Minibinder mutations against an archaeal reverse transcriptase-like protein

An aspartate on a loop stood out at the binding site of this archaeal reverse transcriptase-like protein, with an arginine, an asparagine and a serine of the starting minibinder gathered around it. All structures and binding outcomes described here were predicted by computer rather than measured.

Target sequence: MKIWVDGAGALLEGQKAKSCVVFEDGDVKVTRYDRGTNNEMEYTALLQALSDPRGDSATIYTDSQLLVGQLTKGWKVRAGNLRPLNERAKALLDERKATLIWIPREENRAGKVLEKDK

Starting binder, 69 residues: QLFTDKEIDKAIKQFDKDVKRARKNGSDGVLLTVEAPSSRAFFVFLIDLKNAKKEYRMLLDFLEARRPR

Computed backbone of the complex, before any changes:
Amino acid sequence: MKIWVDGAGALLEGQKAKSCVVFEDGDVKVTRYDRGTNNEMEYTALLQALSDPRGDSATIYTDSQLLVGQLTKGWKVRAGNLRPLNERAKALLDERKATLIWIPREENRAGKVLEKDK
Amino acid sequence: QLFTDKEIDKAIKQFDKDVKRARKNGSDGVLLTVEAPSSRAFFVFLIDLKNAKKEYRMLLDFLEARRPR
Repeated sequence: MKIWVDGAGALLEGQKAKSCVVFEDGDVKVTRYDRGTNNEMEYTALLQALSDPRGDSATIYTDSQLLVGQLTKGWKVRAGNLRPLNERAKALLDERKATLIWIPREENRAGKVLEKDK
Repeated sequence: QLFTDKEIDKAIKQFDKDVKRARKNGSDGVLLTVEAPSSRAFFVFLIDLKNAKKEYRMLLDFLEARRPR
């Protein structure tokens, strides 16, 4: 299964943070949260994809350099808020035997969904 | 990974607090991070507010399975 993930932080008071997961079968999930930074929401979307039954052996696409760097290239996780997310994502990627792949923003279907979401 | 009774109590209180806030604000979900500093561990719970009762049960089952003997 191919899956696209994207996150958008809450930059202004009153705005919702969002995660988006787009499945190759056409299913789209947008979830809104009271708070969250951009990077927290990128991780959240990934965790949603990995937690779904369709995440088993999936190829998961992200336009986040931080996700790919911290999960597949050994980049250090210095932010305390990201460390638990990173640890859970690593465990799930291994457990589900999923592959995380970087793609340009213009190719990320989940990013296009969030751009149009109100 | 093992949770102390204090860590379990804190996690339950945090779940209640975050869910109440999210519902008041019209959100769909909560990103709950449960810390177990005593075991140098963290767990992340993605809470779907449409199924809050089920999510609460799942959290309780998770914590109970990792309670000290």

That aspartate was the target's Asp34, and its binder partners were Arg21, Asn25 and Ser27. Nearby, binder Asp18 formed a salt bridge with target Arg35, while binder Asp28 and Gly29 made backbone hydrogen bonds to Arg32 on a target strand. The binder's two strands lay against the target's helices: Leu31, Thr33, Phe42 and Val44 covered target Pro84 and Leu85, and Leu46 met target Leu47 and Gln48. Each variant was made from the running best and compared with it, beginning with this design. All mutations were in the binder.

Ser27→Glu ranked far lower than the starting design. The serine, in a binder loop, had rested against target Tyr33 and hydrogen-bonded to both the backbone and side chain of target Asp34. The variant could not be placed reliably on the target. Glutamate is longer and negatively charged, so it probably crowded this spot and repelled the aspartate.

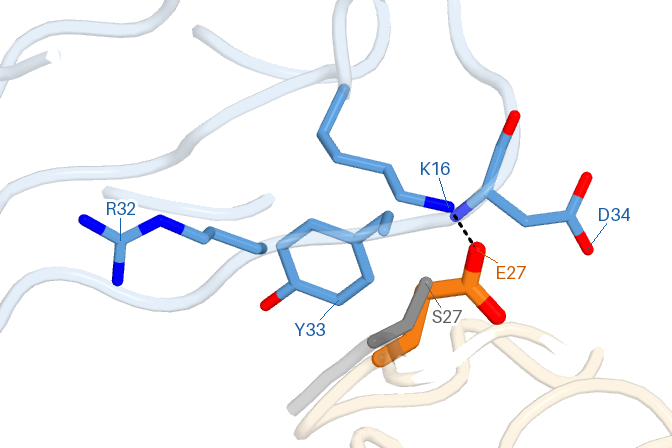
Ser27→Glu, with the old side chain in gray, the new one in orange, and target Lys16, Arg32, Tyr33 and Asp34 in blue. Only one of the repeated predictions is pictured each time, with dashes for its possible hydrogen bonds; some don't hold up in repeat predictions, and the text doesn't count them.

Thr33→Pro + Met58→Glu was predicted to be very harmful. Thr33, on the binder's first strand, had touched target Pro84, whereas Met58, on the second helix, had no consistent target contact. No dependable complex emerged. Proline lacks the backbone NH used in strand pairing and may have distorted the sheet, although the glutamate could also have contributed.

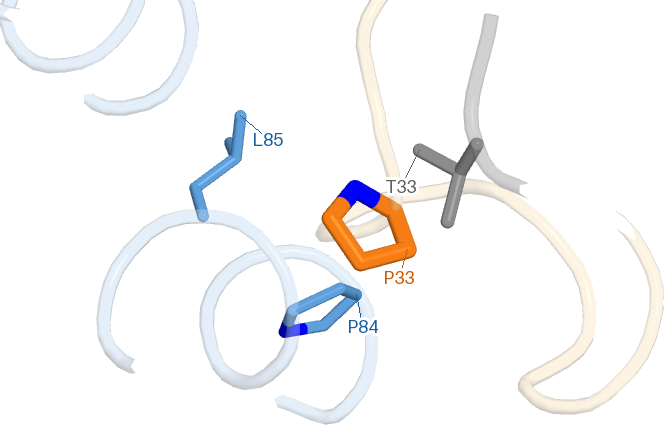
Thr33→Pro near target Pro84 and Leu85, with the variant superimposed on the earlier design's pose.

Leu46→His was expected to give a weaker binder. The leucine, on the second strand, had lain against target Leu47 and Gln48, and with histidine the binder's position became uncertain. A flat, polar ring presumably suited this helical surface less well than a branched hydrocarbon.

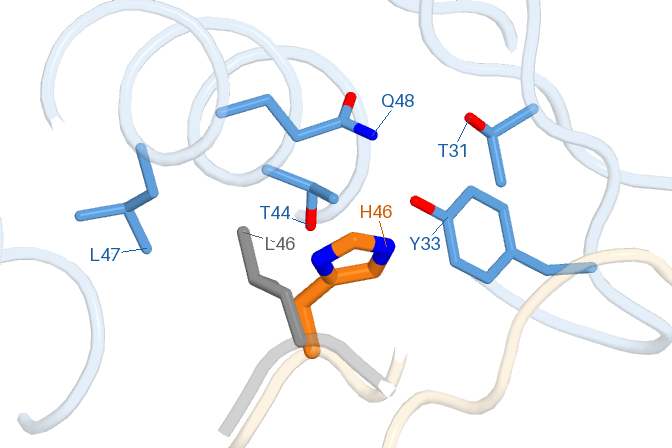
Leu46→His among target Thr31, Tyr33, Thr44, Leu47 and Gln48.

Phe42→Tyr + Phe43→Tyr was predicted to be harmless, ranking about level with the running best, and was not kept. On the second strand, Phe42 had leaned on target Pro84 and Phe43 had made no lasting contact. Both tyrosines only grazed Pro84, with Tyr42 also brushing target Gly80. The salt bridge from binder Asp18 to target Arg35 disappeared without an evident net cost.

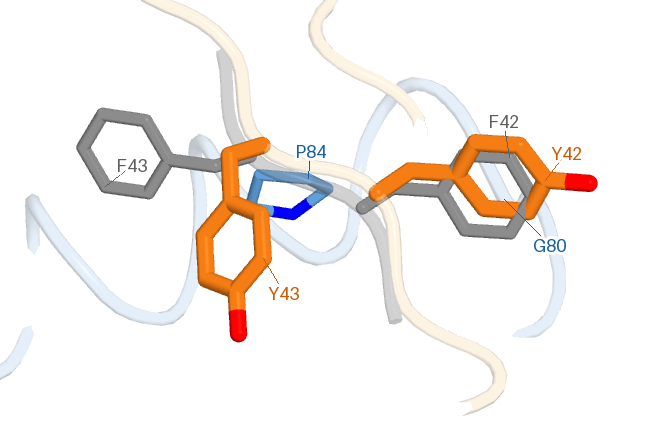
Phe42→Tyr + Phe43→Tyr near target Gly80 and Pro84, with the old binder superimposed on the new pose.

With Asp28→Ala + Leu46→Val, the design was predicted to bind far worse. Binder Asp28 had sat against target Thr31 and Arg32 and hydrogen-bonded to the Arg32 backbone. The variant had no well-defined placement. Alanine offers no polar side chain, and valine has less reach than leucine toward target Leu47 and Gln48, so either mutation or both could have been responsible.

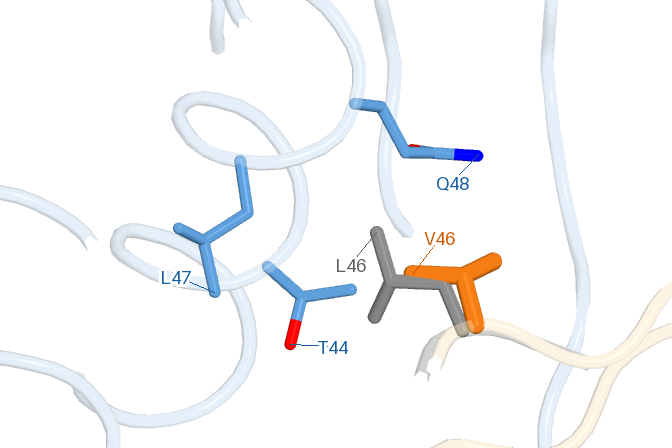
Leu46→Val beside target Thr44, Leu47 and Gln48, with the variant overlaid on the earlier design's pose.

Phe42→Gln + Leu46→Tyr ranked lower. Both positions lay on the second strand, with Phe42 facing target Pro84 and Leu46 facing target Leu47 and Gln48. The new complex was too uncertain for its contacts to be read. Glutamine may have covered the proline poorly, and tyrosine may have been too bulky for the leucine's place.

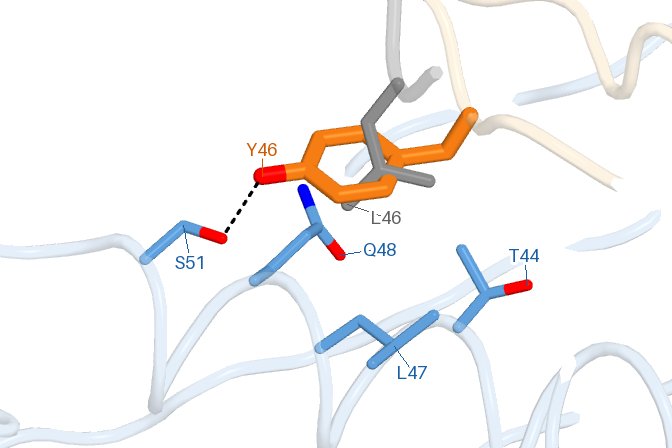
Leu46→Tyr with target Thr44, Leu47, Gln48 and Ser51.

Arg21→Glu + Gly29→Met was expected to be a much weaker binder. Arg21, on the first helix, had lain against target Asp34, close to the like charge of target Arg35, and Gly29 had paired with the backbone of target Arg32. No trustworthy arrangement was found. Glutamate might have suited Arg35 but risked repelling Asp34, while methionine added a side chain where the two backbones came close.

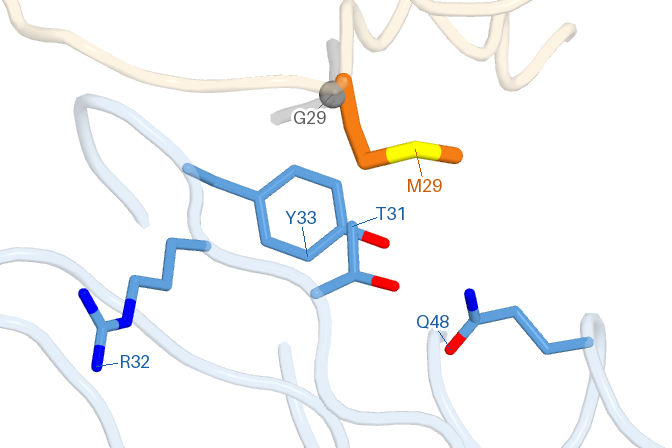
Gly29→Met near target Thr31, Arg32, Tyr33 and Gln48, with the variant placed on the earlier design's pose.

Ser27→Ala ranked far higher and became the running best. The serine's hydrogen bonds to target Asp34 were gone, and the alanine nestled against both Tyr33 and Asp34 of the target. Binder Arg21 gained contact with target Arg35, while binder Asp18 lost its salt bridge to that residue. A small methyl group plausibly fitted here without the cost of stripping water from a hydroxyl, a cost that hydrogen bonds do not always repay. A snug site would also account for the earlier result with glutamate.

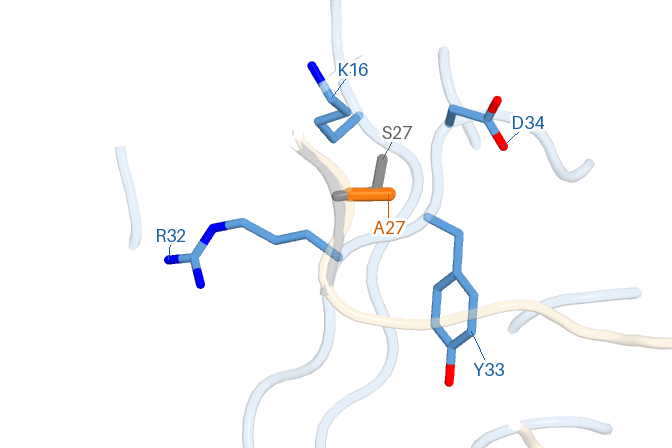
Ser27→Ala with target Lys16, Arg32, Tyr33 and Asp34.

Thr33→Ile + Phe42→Tyr left the ranking essentially unchanged and was not carried forward. Isoleucine met target Pro84 as threonine had, and tyrosine kept the contacts with target Pro84 and Glu87 that Phe42 made in the running best. Both substitutions roughly preserve shape, which may explain why the pair was tolerated.

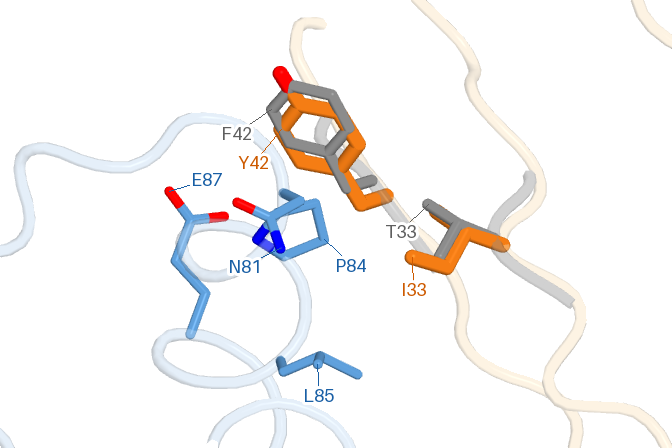
Thr33→Ile + Phe42→Tyr around target Asn81, Pro84, Leu85 and Glu87.

Arg21→Met + Leu31→Glu + Thr33→Val was predicted to be very harmful. In the running best, Arg21 formed a salt bridge with target Asp34, and Leu31 and Thr33 covered target Leu85 and Pro84, respectively. The variant found no convincing position. Methionine cannot form that bridge, and glutamate would have put a charge against a hydrophobic patch. Valine seemed the mildest change, but the effects were not separated.

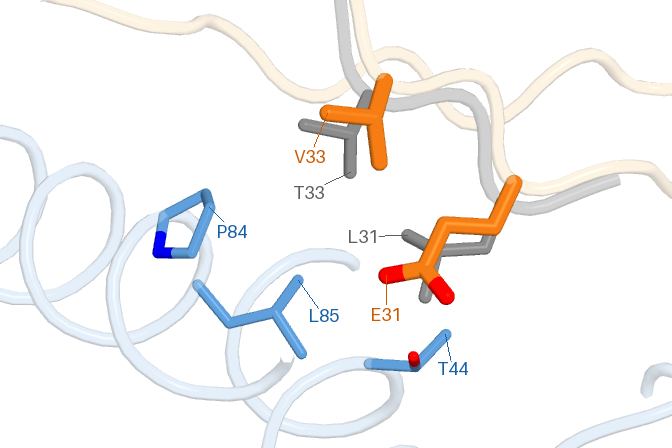
Leu31→Glu + Thr33→Val near target Thr44, Pro84 and Leu85, with the variant overlaid on the earlier design's pose.

Arg21→Lys + Val30→Ala + Phe42→Val ranked far lower. Lysine kept the positive charge but only skimmed target Asp34, with no salt bridge. Ala30 brushed target Tyr33 as the valine had, and Val42 reached target Pro84 but no longer Glu87. Elsewhere, binder Leu31 traded target Leu85 for Tyr33, binder Thr33 left target Pro84, and binder Val44 left target Arg88. The sheet appeared to have shifted away from that helix, and new contacts with target Thr31 and Thr44 evidently did not compensate.

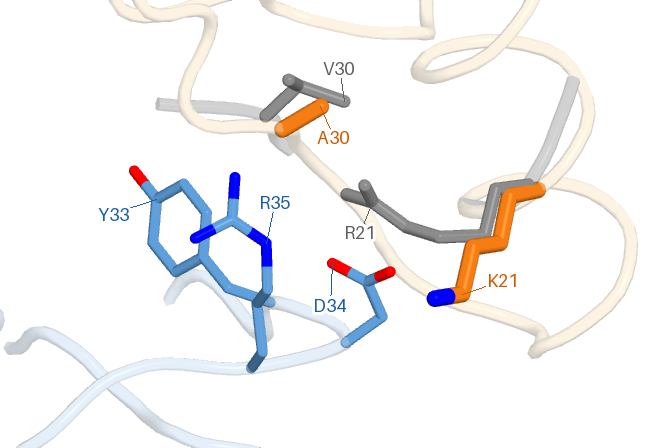
Arg21→Lys + Val30→Ala beside target Tyr33, Asp34 and Arg35.

Arg21→Leu + Ala22→Leu + Gly29→Tyr was predicted to bind far worse. The binder's placement was again unresolved. Leucine could not replace the arginine's salt bridge to target Asp34, and the other mutations added bulk where Ala22 had lightly touched that aspartate and Gly29 had paired with target Arg32. Lost charge pairing and crowding were both plausible causes.

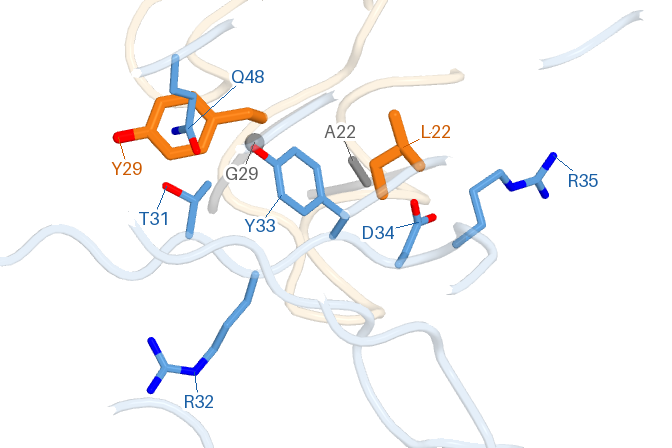
Ala22→Leu + Gly29→Tyr near target Arg32, Tyr33, Asp34 and Arg35, with the variant superimposed on the earlier design's pose.

Thr33→Ile + Lys53→Glu + Pro68→Leu was predicted to be helpful, and all three mutations joined Ala27 in the running best. Ile33 kept the contact with target Pro84. Position 53 in the second helix and position 68 in the terminal loop had no persistent target contact before or after. Isoleucine suits both strands and nonpolar neighbors, but it had already appeared in a neutral variant, so the contacts did not explain the gain.

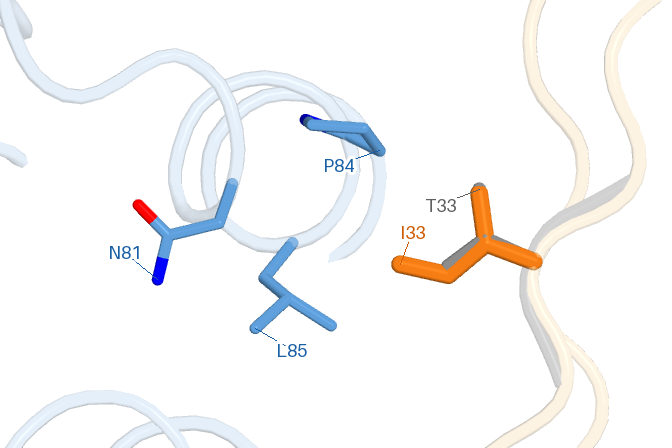
Thr33→Ile with target Asn81, Pro84 and Leu85.

Phe3→Leu + Lys10→Ala ranked higher and was carried forward. Neither position, one in the opening loop and the other in the first helix, engaged the target steadily in either design. Alanine favors helices, so an effect on the binder's own fold was possible, but the interface offered no explanation.

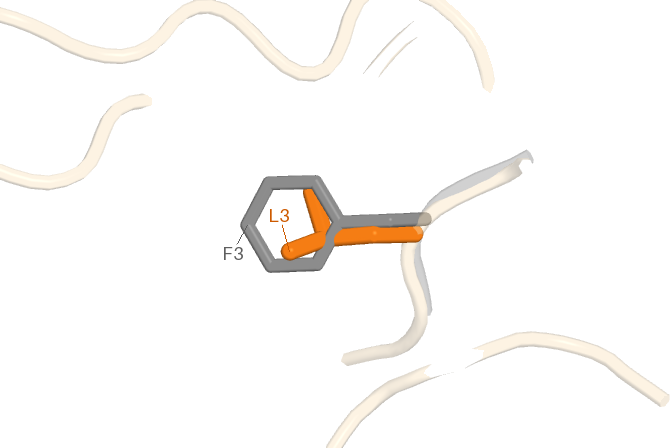
Phe3→Leu, with no target residue near enough to be drawn.

Ala27→Glu + Val44→Glu + Leu46→Ser was expected to be a far weaker binder. Ala27 had fitted against target Tyr33 and Asp34, Val44 against target Pro84, Leu85 and Arg88, and Leu46 against target Leu47 and Gln48. With all three made charged or polar, no reliable complex was predicted. Glutamate at 27 had already been very unfavorable alone, and the loss of hydrophobic surface on the second strand may have added to the damage.

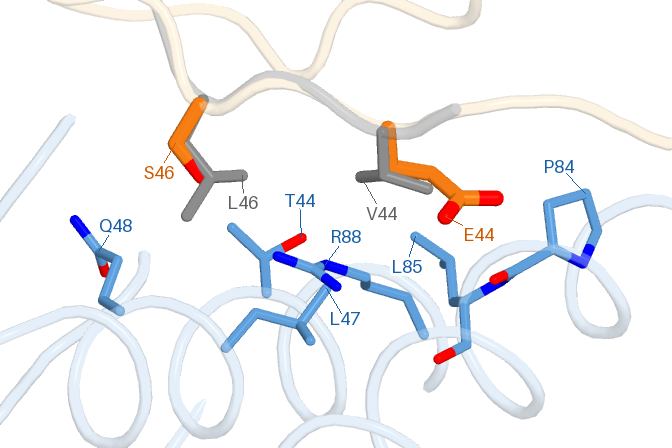
Val44→Glu + Leu46→Ser near target Leu47, Gln48, Pro84, Leu85 and Arg88, with the variant placed on the earlier design's pose.

With Leu31→Tyr, the design was predicted to bind worse. The leucine, on the first strand, had rested on target Leu85. The tyrosine instead reached target Tyr33, Glu40 and Met41 and hydrogen-bonded to Glu40. These new interactions were apparently worth less than the fit between the two leucines.

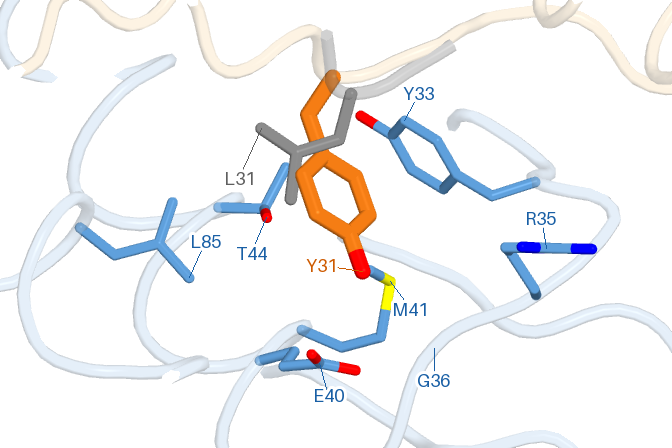
Leu31→Tyr among target Tyr33, Glu40, Met41, Thr44 and Leu85.

Ala22→Ile + Leu46→Thr ranked far lower. Like the alanine, Ile22 made only glancing contact with target Asp34, but neighboring binder Arg21 no longer lay against that aspartate. Thr46 kept target Gln48 and lost target Leu47. The isoleucine may have displaced the arginine while the smaller, more polar threonine gave up a hydrophobic contact, though neither change was tested alone.

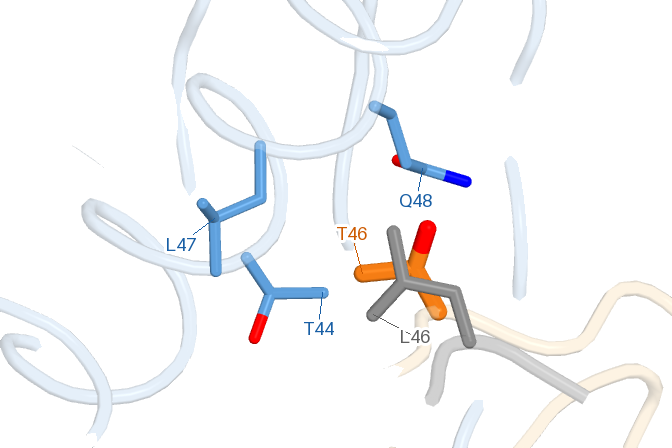
Leu46→Thr beside target Thr44, Leu47 and Gln48.

The best design overall carried Phe3→Leu + Lys10→Ala + Ser27→Ala + Thr33→Ile + Lys53→Glu + Pro68→Leu. It ranked far higher than the start, and its interface was predicted with confidence.

Final binder sequence: QLLTDKEIDAAIKQFDKDVKRARKNGADGVLLIVEAPSSRAFFVFLIDLKNAEKEYRMLLDFLEARRLR

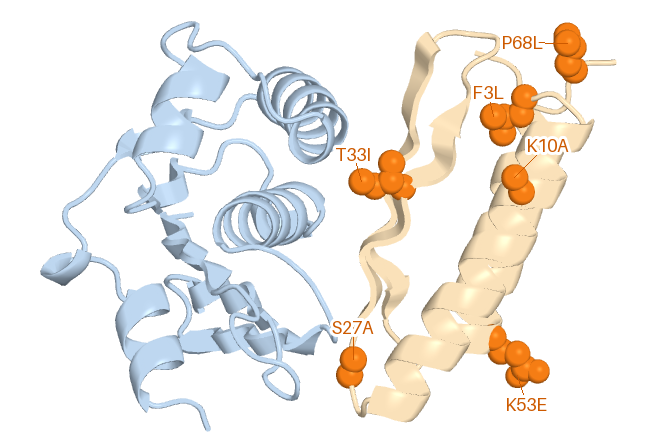
The whole final complex, with the target in pale blue, the binder in pale orange and the side chains that differ from the start as orange spheres.

Around target Tyr33 and Asp34, the predictions favored a small nonpolar side chain at binder position 27, where alanine gave the only gain traceable to a single mutation. The best design also kept Arg21 for a salt bridge to target Asp34, Asn25 for hydrogen bonds to target Asp34 and Lys16, and Asp28 and Gly29 for backbone pairing with target Arg32, to which Asp28 added a salt bridge. Every variant that altered binder position 21, 22, 28 or 29 ranked far lower, though always with other mutations present, and Asn25 was never varied.

Against the target's helices, the predictions favored a hydrophobic sheet face, with binder Leu31 on target Leu85, Val44 on target Pro84, Leu85 and Arg88, and Leu46 on target Leu47 and Gln48. There was more freedom beside target Pro84, where binder position 33 accepted threonine or isoleucine and position 42 accepted phenylalanine or tyrosine. The clearest things to avoid were glutamate at 27, tyrosine at 31 and histidine at 46. Combined mutations also argued against bulk at 22 or 29, proline in the first strand, a nonaromatic residue at 42, charge at 31 or 44, and any of the other replacements tried for Leu46.